# Mutating a minibinder against a STAS domain

The target is a STAS domain-containing protein from Planctomycetaceae.

Target sequence: MAPTKKPDILTQDGVTIVEFGPTFERISEDSIPAASEALIQAAGGENSKVVIDLSQTQFFGSSFIEALFRGWNKLKTRPDAAFVLCGLTDYCREVLEVTNLNRLWPTYPDRATAINALAKPT

Starting binder sequence: SEEEKKERAKRLLERFDPEDDEPHDILFNLLAFYPFLSEEEKEELKKKFEEWKERNKEKAPERVEIYDDIYNFVVAMN

This is the structural model for those sequences.
Amino acid sequence: MAPTKKPDILTQDGVTIVEFGPTFERISEDSIPAASEALIQAAGGENSKVVIDLSQTQFFGSSFIEALFRGWNKLKTRPDAAFVLCGLTDYCREVLEVTNLNRLWPTYPDRATAINALAKPT
Amino acid sequence: SEEEKKERAKRLLERFDPEDDEPHDILFNLLAFYPFLSEEEKEELKKKFEEWKERNKEKAPERVEIYDDIYNFVVAMN
């Protein structure tokens, strides 16, 4: 049995990062269960601020958008919730723009910028 | 073109079948093209969407919730 490939869940500066590594260059239907599980796990985790790093992703379809909504719906009920994307390729950025989802989920050029935007002031 | 987007939206609406258990590609694309529907077509979408939700609310309640959120978001933005 091939090992299950899953997004990585990391924490930095009070922000949870869901990193879609190189095995998610194309987020096809067979990747959706793992993507959805990771997004839901991150949304229910320690931090209410979540960054989704898609810098290694070149393509995703409507099933991935559903997975993003599952995570967002769990997260949005929490205080100070934030759900943002970073590292979008031109194709992925255009998908979000056509659908206006970039108005629901802020986008940033990279994870460092996203983390800085979401880090709580002390 | 705008004319092509309006025709695309119309065809997606015609293909959306409320009895389809797995409409997600058609339904998502239809909602993305919502601004290009006429007011009559938006009303037709609303009726088909309500029928689809009713048929699926018990067997797929999470999916119904997701698409209801998308629908309401899209309507609020337009």

Every structure and outcome here is a computer prediction rather than a laboratory measurement.

## 1. Y67→W

Binder Y67, in helix 4, lies against target E66 and hydrogen-bonds to it. Does the Y67→W variant hold on to the target more tightly?

Prediction: Seemingly yes, by a wide margin. W67 spans target S62 and E66. Binder D25 gains a hydrogen bond to target S62 and binder F28 reaches target V95, though some packing on target T99 and R70 is lost. The larger ring probably covers this patch more fully. This variant becomes the current lead.

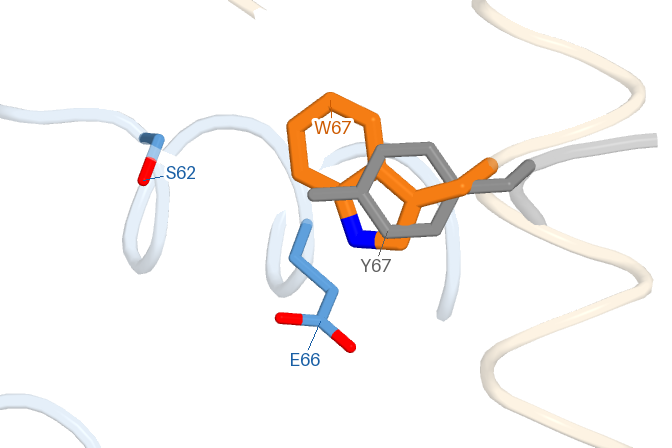
Y67→W beside target S62 and E66, with the old side chain gray, the new one orange and target residues blue. These views use one predicted model apiece and draw its polar contacts as dashes; the discussion ignores those that don't recur across predictions.

## 2. D69→Q

In the current lead, D69 of helix 4 rests against target F69. How would you describe the impact of D69→Q on binding?

Prediction: Positive, most likely. Q69 keeps that contact and hydrogen-bonds to target N73, while binder E62 regains its packing against target R70. The longer, neutral side chain may reach its polar partner more comfortably. The current lead now carries Y67→W/D69→Q.

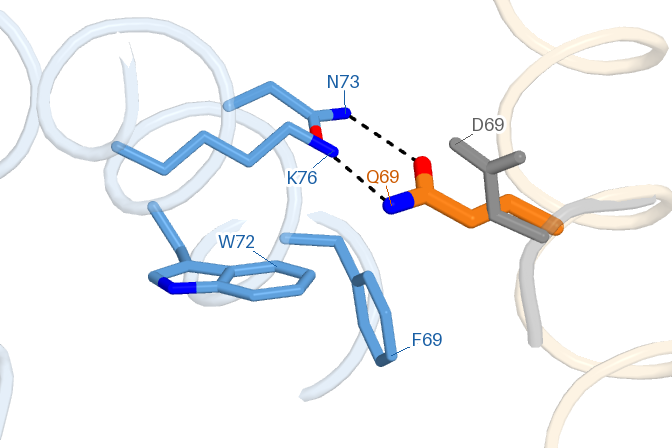
D69→Q with target F69, W72, N73 and K76.

## 3. H24→K

Binder H24, in helix 2, only grazes target S62 and E66. Suppose someone swapped in H24→K. Would that be an upgrade for binding?

Prediction: No, a downgrade. K24 settles against target S62 and S63, and neighboring binder D25 loses its hydrogen bond to the S62 backbone. Lysine forms no salt bridge with target E66, so it may bring flexibility and charge for little return. H24 stays.

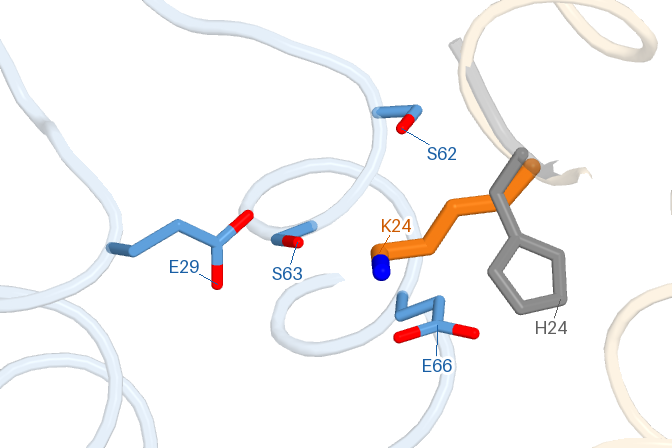
H24→K with target E29, S62, S63 and E66.

## 4. M77→L

Near the binder's C-terminus, M77 of helix 4 touches target N100 and R103. Does the M77→L variant grip the target more tightly?

Prediction: Seemingly not; its grip loosens. L77 still meets N100 but loses R103. Leucine is also hydrophobic, but its shorter, branched side chain probably lacks the reach to span both. The current lead keeps M77.

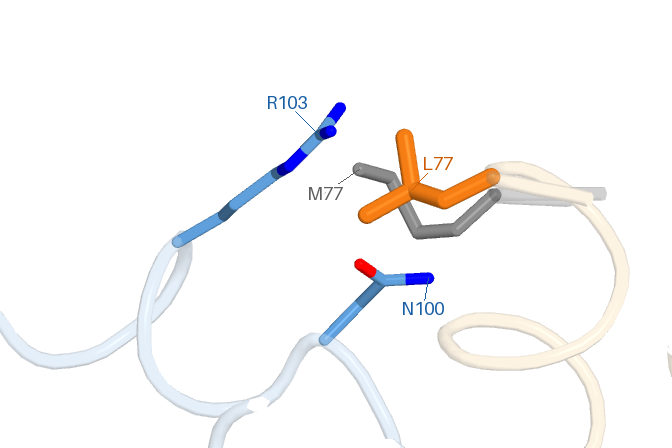
M77→L beside target N100 and R103.

## 5. I66→M

Binder I66, in helix 4, nestles among target E66, F69 and R70. What impact would you expect I66→M to have on binding?

Prediction: Strongly negative, most likely. M66 touches the same three residues, and binder E62 no longer packs against target R70, which hardly explains so large a drop. Perhaps compact, branched isoleucine fits here in a way that flexible methionine cannot. I66 stays.

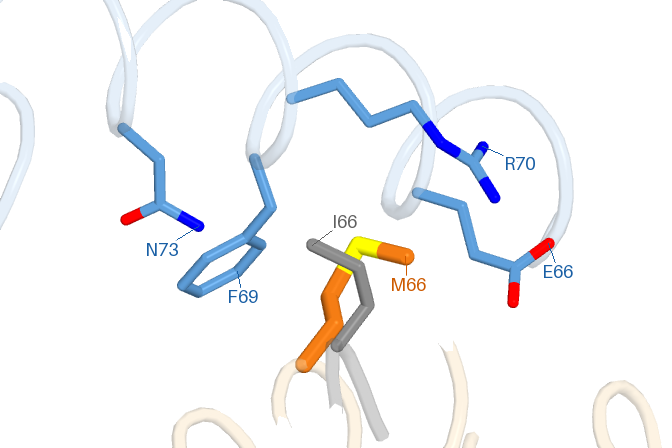
I66→M among target E66, F69, R70 and N73.

## 6. W67→F

In helix 4 of the current lead, W67 covers target S62 and E66 and also hydrogen-bonds to E66. Would swapping in W67→F be an upgrade for binding?

Prediction: No, a steep downgrade. F67 retains only the packing against E66, and binder A32 loses touch with target V98. An aromatic ring alone seems insufficient: tryptophan offers both a broader surface and an NH group for the carboxylate. W67 stays.

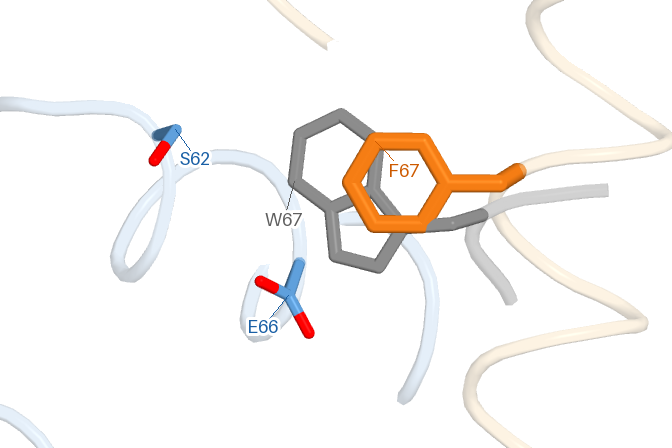
W67→F beside target S62 and E66.

## 7. F73→N

Binder F73, in helix 4, lies against target N100, L101 and L104. Does the F73→N variant hold the target more firmly?

Prediction: Seemingly not; its hold weakens. The new asparagine hydrogen-bonds to the backbone of target T99 and N100 but leaves both leucines. Binder V74 gains contact with target T99, while binder F28 loses target L101 and binder D25 loses hydrogen bonds to target S62. The new polar bonds apparently cannot repay the lost hydrophobic packing, and F73 stays.

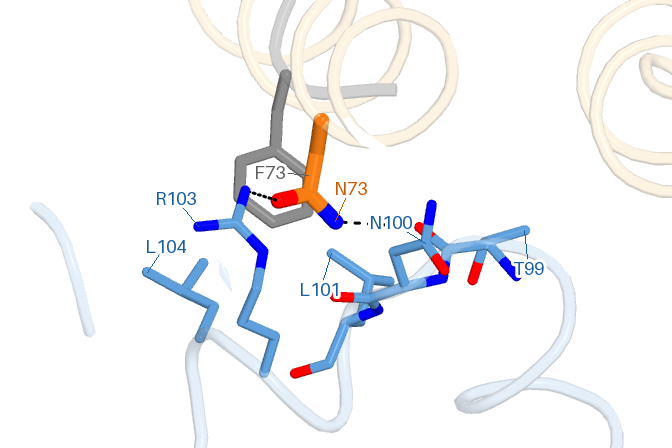
F73→N with target T99, N100, L101, R103 and L104.

## 8. R15→A

Binder R15, in helix 1, makes no lasting contact with the target. How would you describe the impact of R15→A on binding?

Prediction: Negligible, most likely. A15 makes none either, which probably explains the result. Binder D25 loses its hydrogen bond to the backbone of target S62, suggesting that this bond alone matters little. The current lead is unchanged.

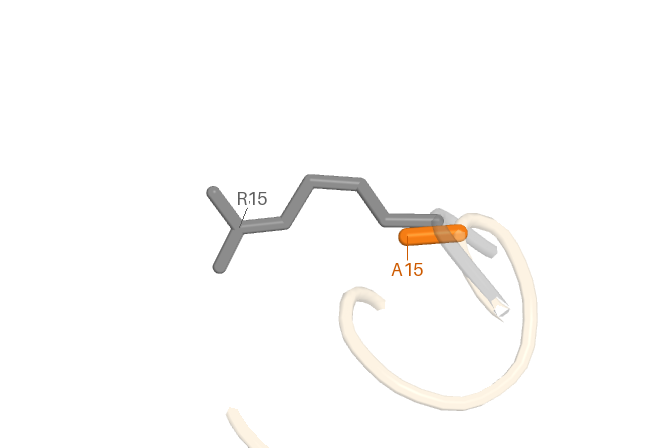
R15→A, with no target residue near enough to draw.

## 9. F73→R

Consider again binder F73, whose ring meets target N100, L101 and L104. Suppose someone swapped in F73→R. Would binding improve?

Prediction: No, this is a major downgrade. R73 keeps only L104. Binder V74 picks up target T99, but binder F28 loses target L101 and binder Q69 loses its hydrogen bond to target N73. A charged group probably sits poorly on this leucine patch and unsettles nearby contacts. The mutation is dropped.

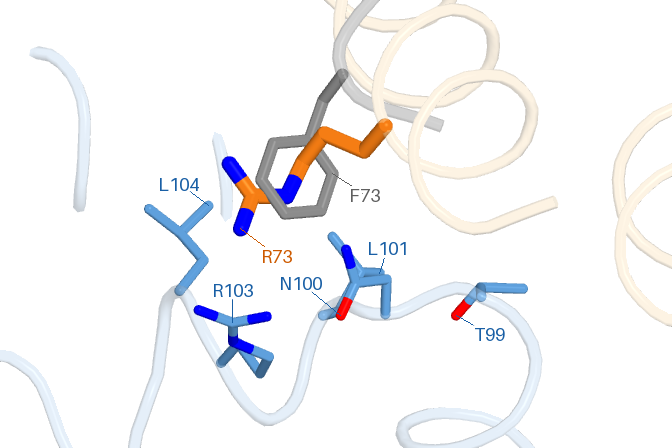
F73→R with target T99, N100, L101, R103 and L104.

## 10. W67→E

Binder W67 lies across target S62 and E66, donating a hydrogen bond to the latter. Does the W67→E variant hold on more tightly?

Prediction: Seemingly not; its grip loosens greatly. E67 gives up those contacts and places a negative charge beside target E66. Binder D25, F28 and A32 also lose contacts. Charge repulsion probably compounds the loss of the ring. The current lead keeps W67.

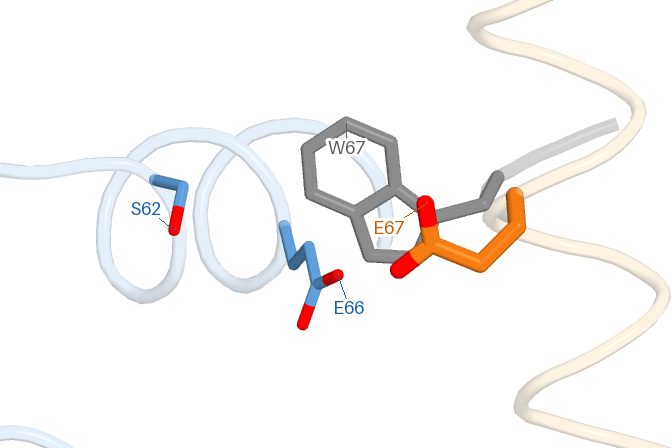
W67→E beside target S62 and E66.

## 11. E2→L

Binder E2, at the start of helix 1, has no steady partner on the target. What effect would E2→L have on binding?

Prediction: Next to none, most likely. L2 finds no partner either, and the other contacts persist. A hydrophobic side chain presumably adds little without a target surface to cover. The mutation is not carried forward.

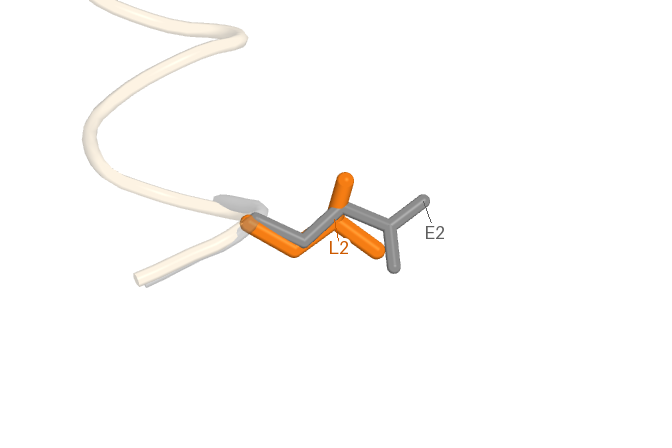
E2→L, with no target residue close enough to show.

## 12. F73→Y

Binder F73 presents a plain aromatic ring to target N100, L101 and L104. Suppose F73→Y adds a hydroxyl. Would that be an upgrade for binding?

Prediction: No, more of a wash. Y73 stays against both leucines and hydrogen-bonds to the backbone of target N100 and L104. The ring seems to do the main work, while the new bonds may only offset the cost of taking the hydroxyl out of water. F73 stays.

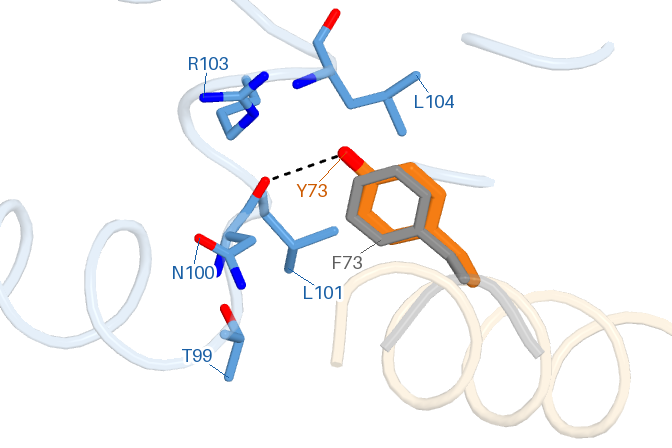
F73→Y with target T99, N100, L101, R103 and L104.

## 13. I66→L

Binder I66 sits against target E66, F69 and R70, and leucine is its isomer. Does the I66→L variant grip more tightly?

Prediction: Seemingly not; its grip slackens. L66 has the same partners, but packing is lost between binder A32 and target V98, and between binder E62 and target R70. Since methionine also fares worse, isoleucine's branch close to the backbone may be what suits this spot. I66 is retained.

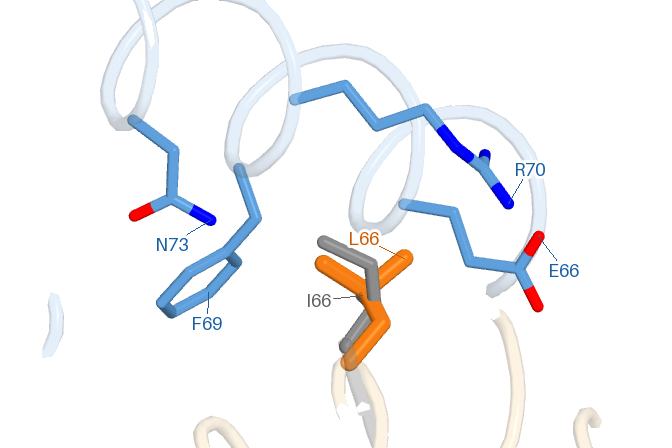
I66→L among target E66, F69, R70 and N73.

## 14. E62→I

Binder E62, in helix 4, leans on target R70 and forms a salt bridge with it. How would you describe the impact of E62→I on binding?

Prediction: Negligible, most likely. I62 merely brushes R70, and binder A32 parts from target V98. The lost salt bridge may be worth little because water competes for both charges. The current lead stands.

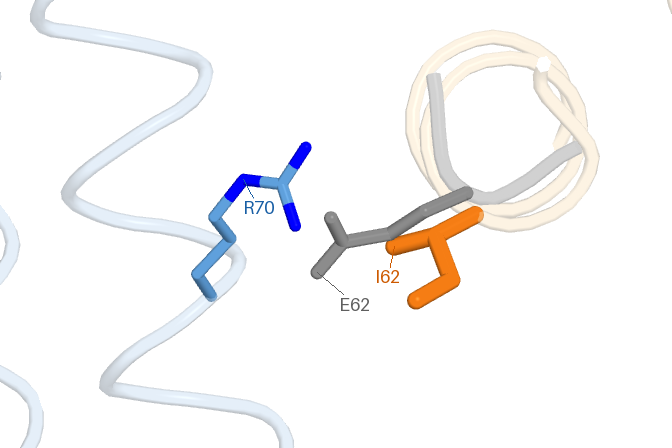
E62→I beside target R70.

## 15. E62→S

Suppose that same binder glutamate, paired with target R70, is shortened by E62→S. Would that be an upgrade for binding?

Prediction: No, about even. The binder's new serine hydrogen-bonds to R70, and binder A32 again loses target V98. With charged, hydrophobic and small polar residues performing alike, this position appears permissive. E62 stays.

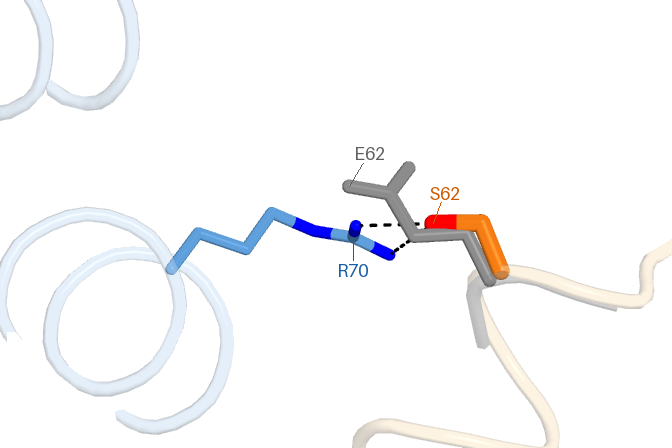
E62→S beside target R70.

## 16. F36→Y

Binder F36 belongs to helix 2 and has no persistent contact with the target. Does the F36→Y variant hold on more tightly?

Prediction: Seemingly not; its grip stays similar. Y36 does not engage the target either, so the added hydroxyl presumably has nothing to reach. The current lead keeps F36.

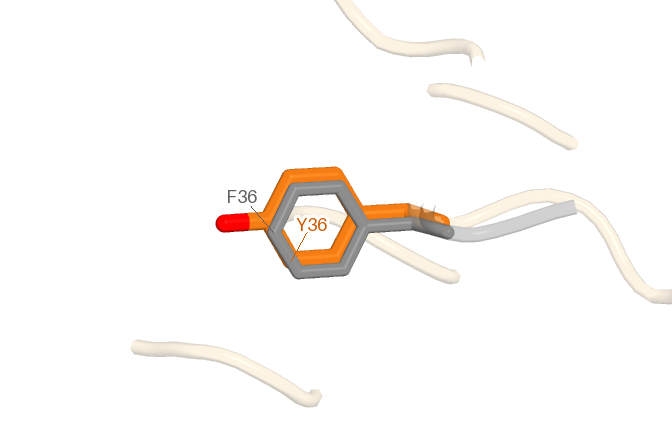
F36→Y, with no target residue within drawing range.

## 17. M77→Y

Binder M77 stretches from helix 4 to target N100 and R103. How would you expect M77→Y to affect binding?

Prediction: Negatively, most likely. Y77 keeps both partners and binder F73 gains target R103, while binder D25 and A32 lose contacts with target S62 and V98, respectively. Those losses also occur in neutral variants, so the contacts leave this result unexplained. A rigid ring may simply fit less well than pliable methionine. M77 stays.

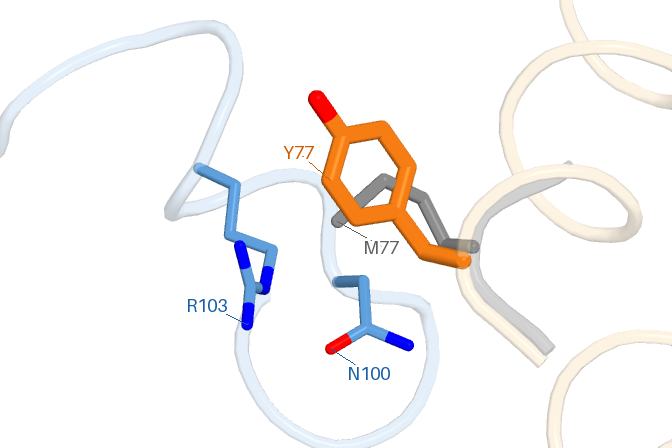
M77→Y beside target N100 and R103.

## 18. F73→H

Binder F73 contacts target N100, L101 and L104. Suppose someone swapped in a smaller, more polar ring with F73→H. Would that be an upgrade for binding?

Prediction: No, more of a wash. H73 touches N100 and L101 and hydrogen-bonds to the N100 backbone, and binder V74 meets target T99. These gains may balance the loss of L104, with the flat ring preserving enough of the fit. F73 is kept.

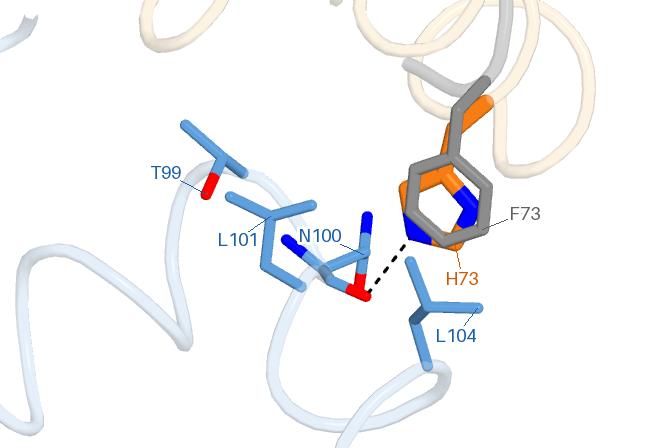
F73→H with target T99, N100, L101 and L104.

## What this target wants from a binder

The best design overall is Y67→W/D69→Q, predicted to bind far better than the start, with a confidently modelled interface.

Final binder sequence: SEEEKKERAKRLLERFDPEDDEPHDILFNLLAFYPFLSEEEKEELKKKFEEWKERNKEKAPERVEIWDQIYNFVVAMN

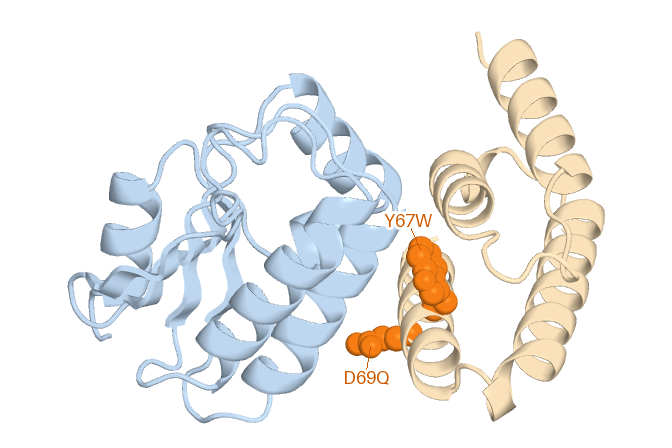
The whole final complex, with the target pale blue, the binder pale orange and the Y67→W/D69→Q side chains as orange spheres.

The predictions favor an interface built largely on binder helix 4. Position 67 prefers tryptophan, broad enough to cover target S62 and E66 and able to donate a hydrogen bond. Position 66 prefers isoleucine against target E66, F69 and R70, and position 69 benefits from glutamine reaching target N73. Position 73 calls for an aromatic ring near target L101, whether F, Y or H, and position 77 favors flexible methionine across target N100 and R103.

From binder helix 2, D25 hydrogen-bonds to target S62, and F28 covers target I65, V95, T99 and L101, though no variant tests either directly. Binder positions 2, 15, 36 and 62 tolerate the mutations tried.

The predictions argue against a smaller ring or negative charge at binder position 67, asparagine or arginine at 73, and lysine at 24. They also disfavor methionine or leucine at 66 and leucine or tyrosine at 77, where side-chain shape appears to matter even when the chemistry is similar.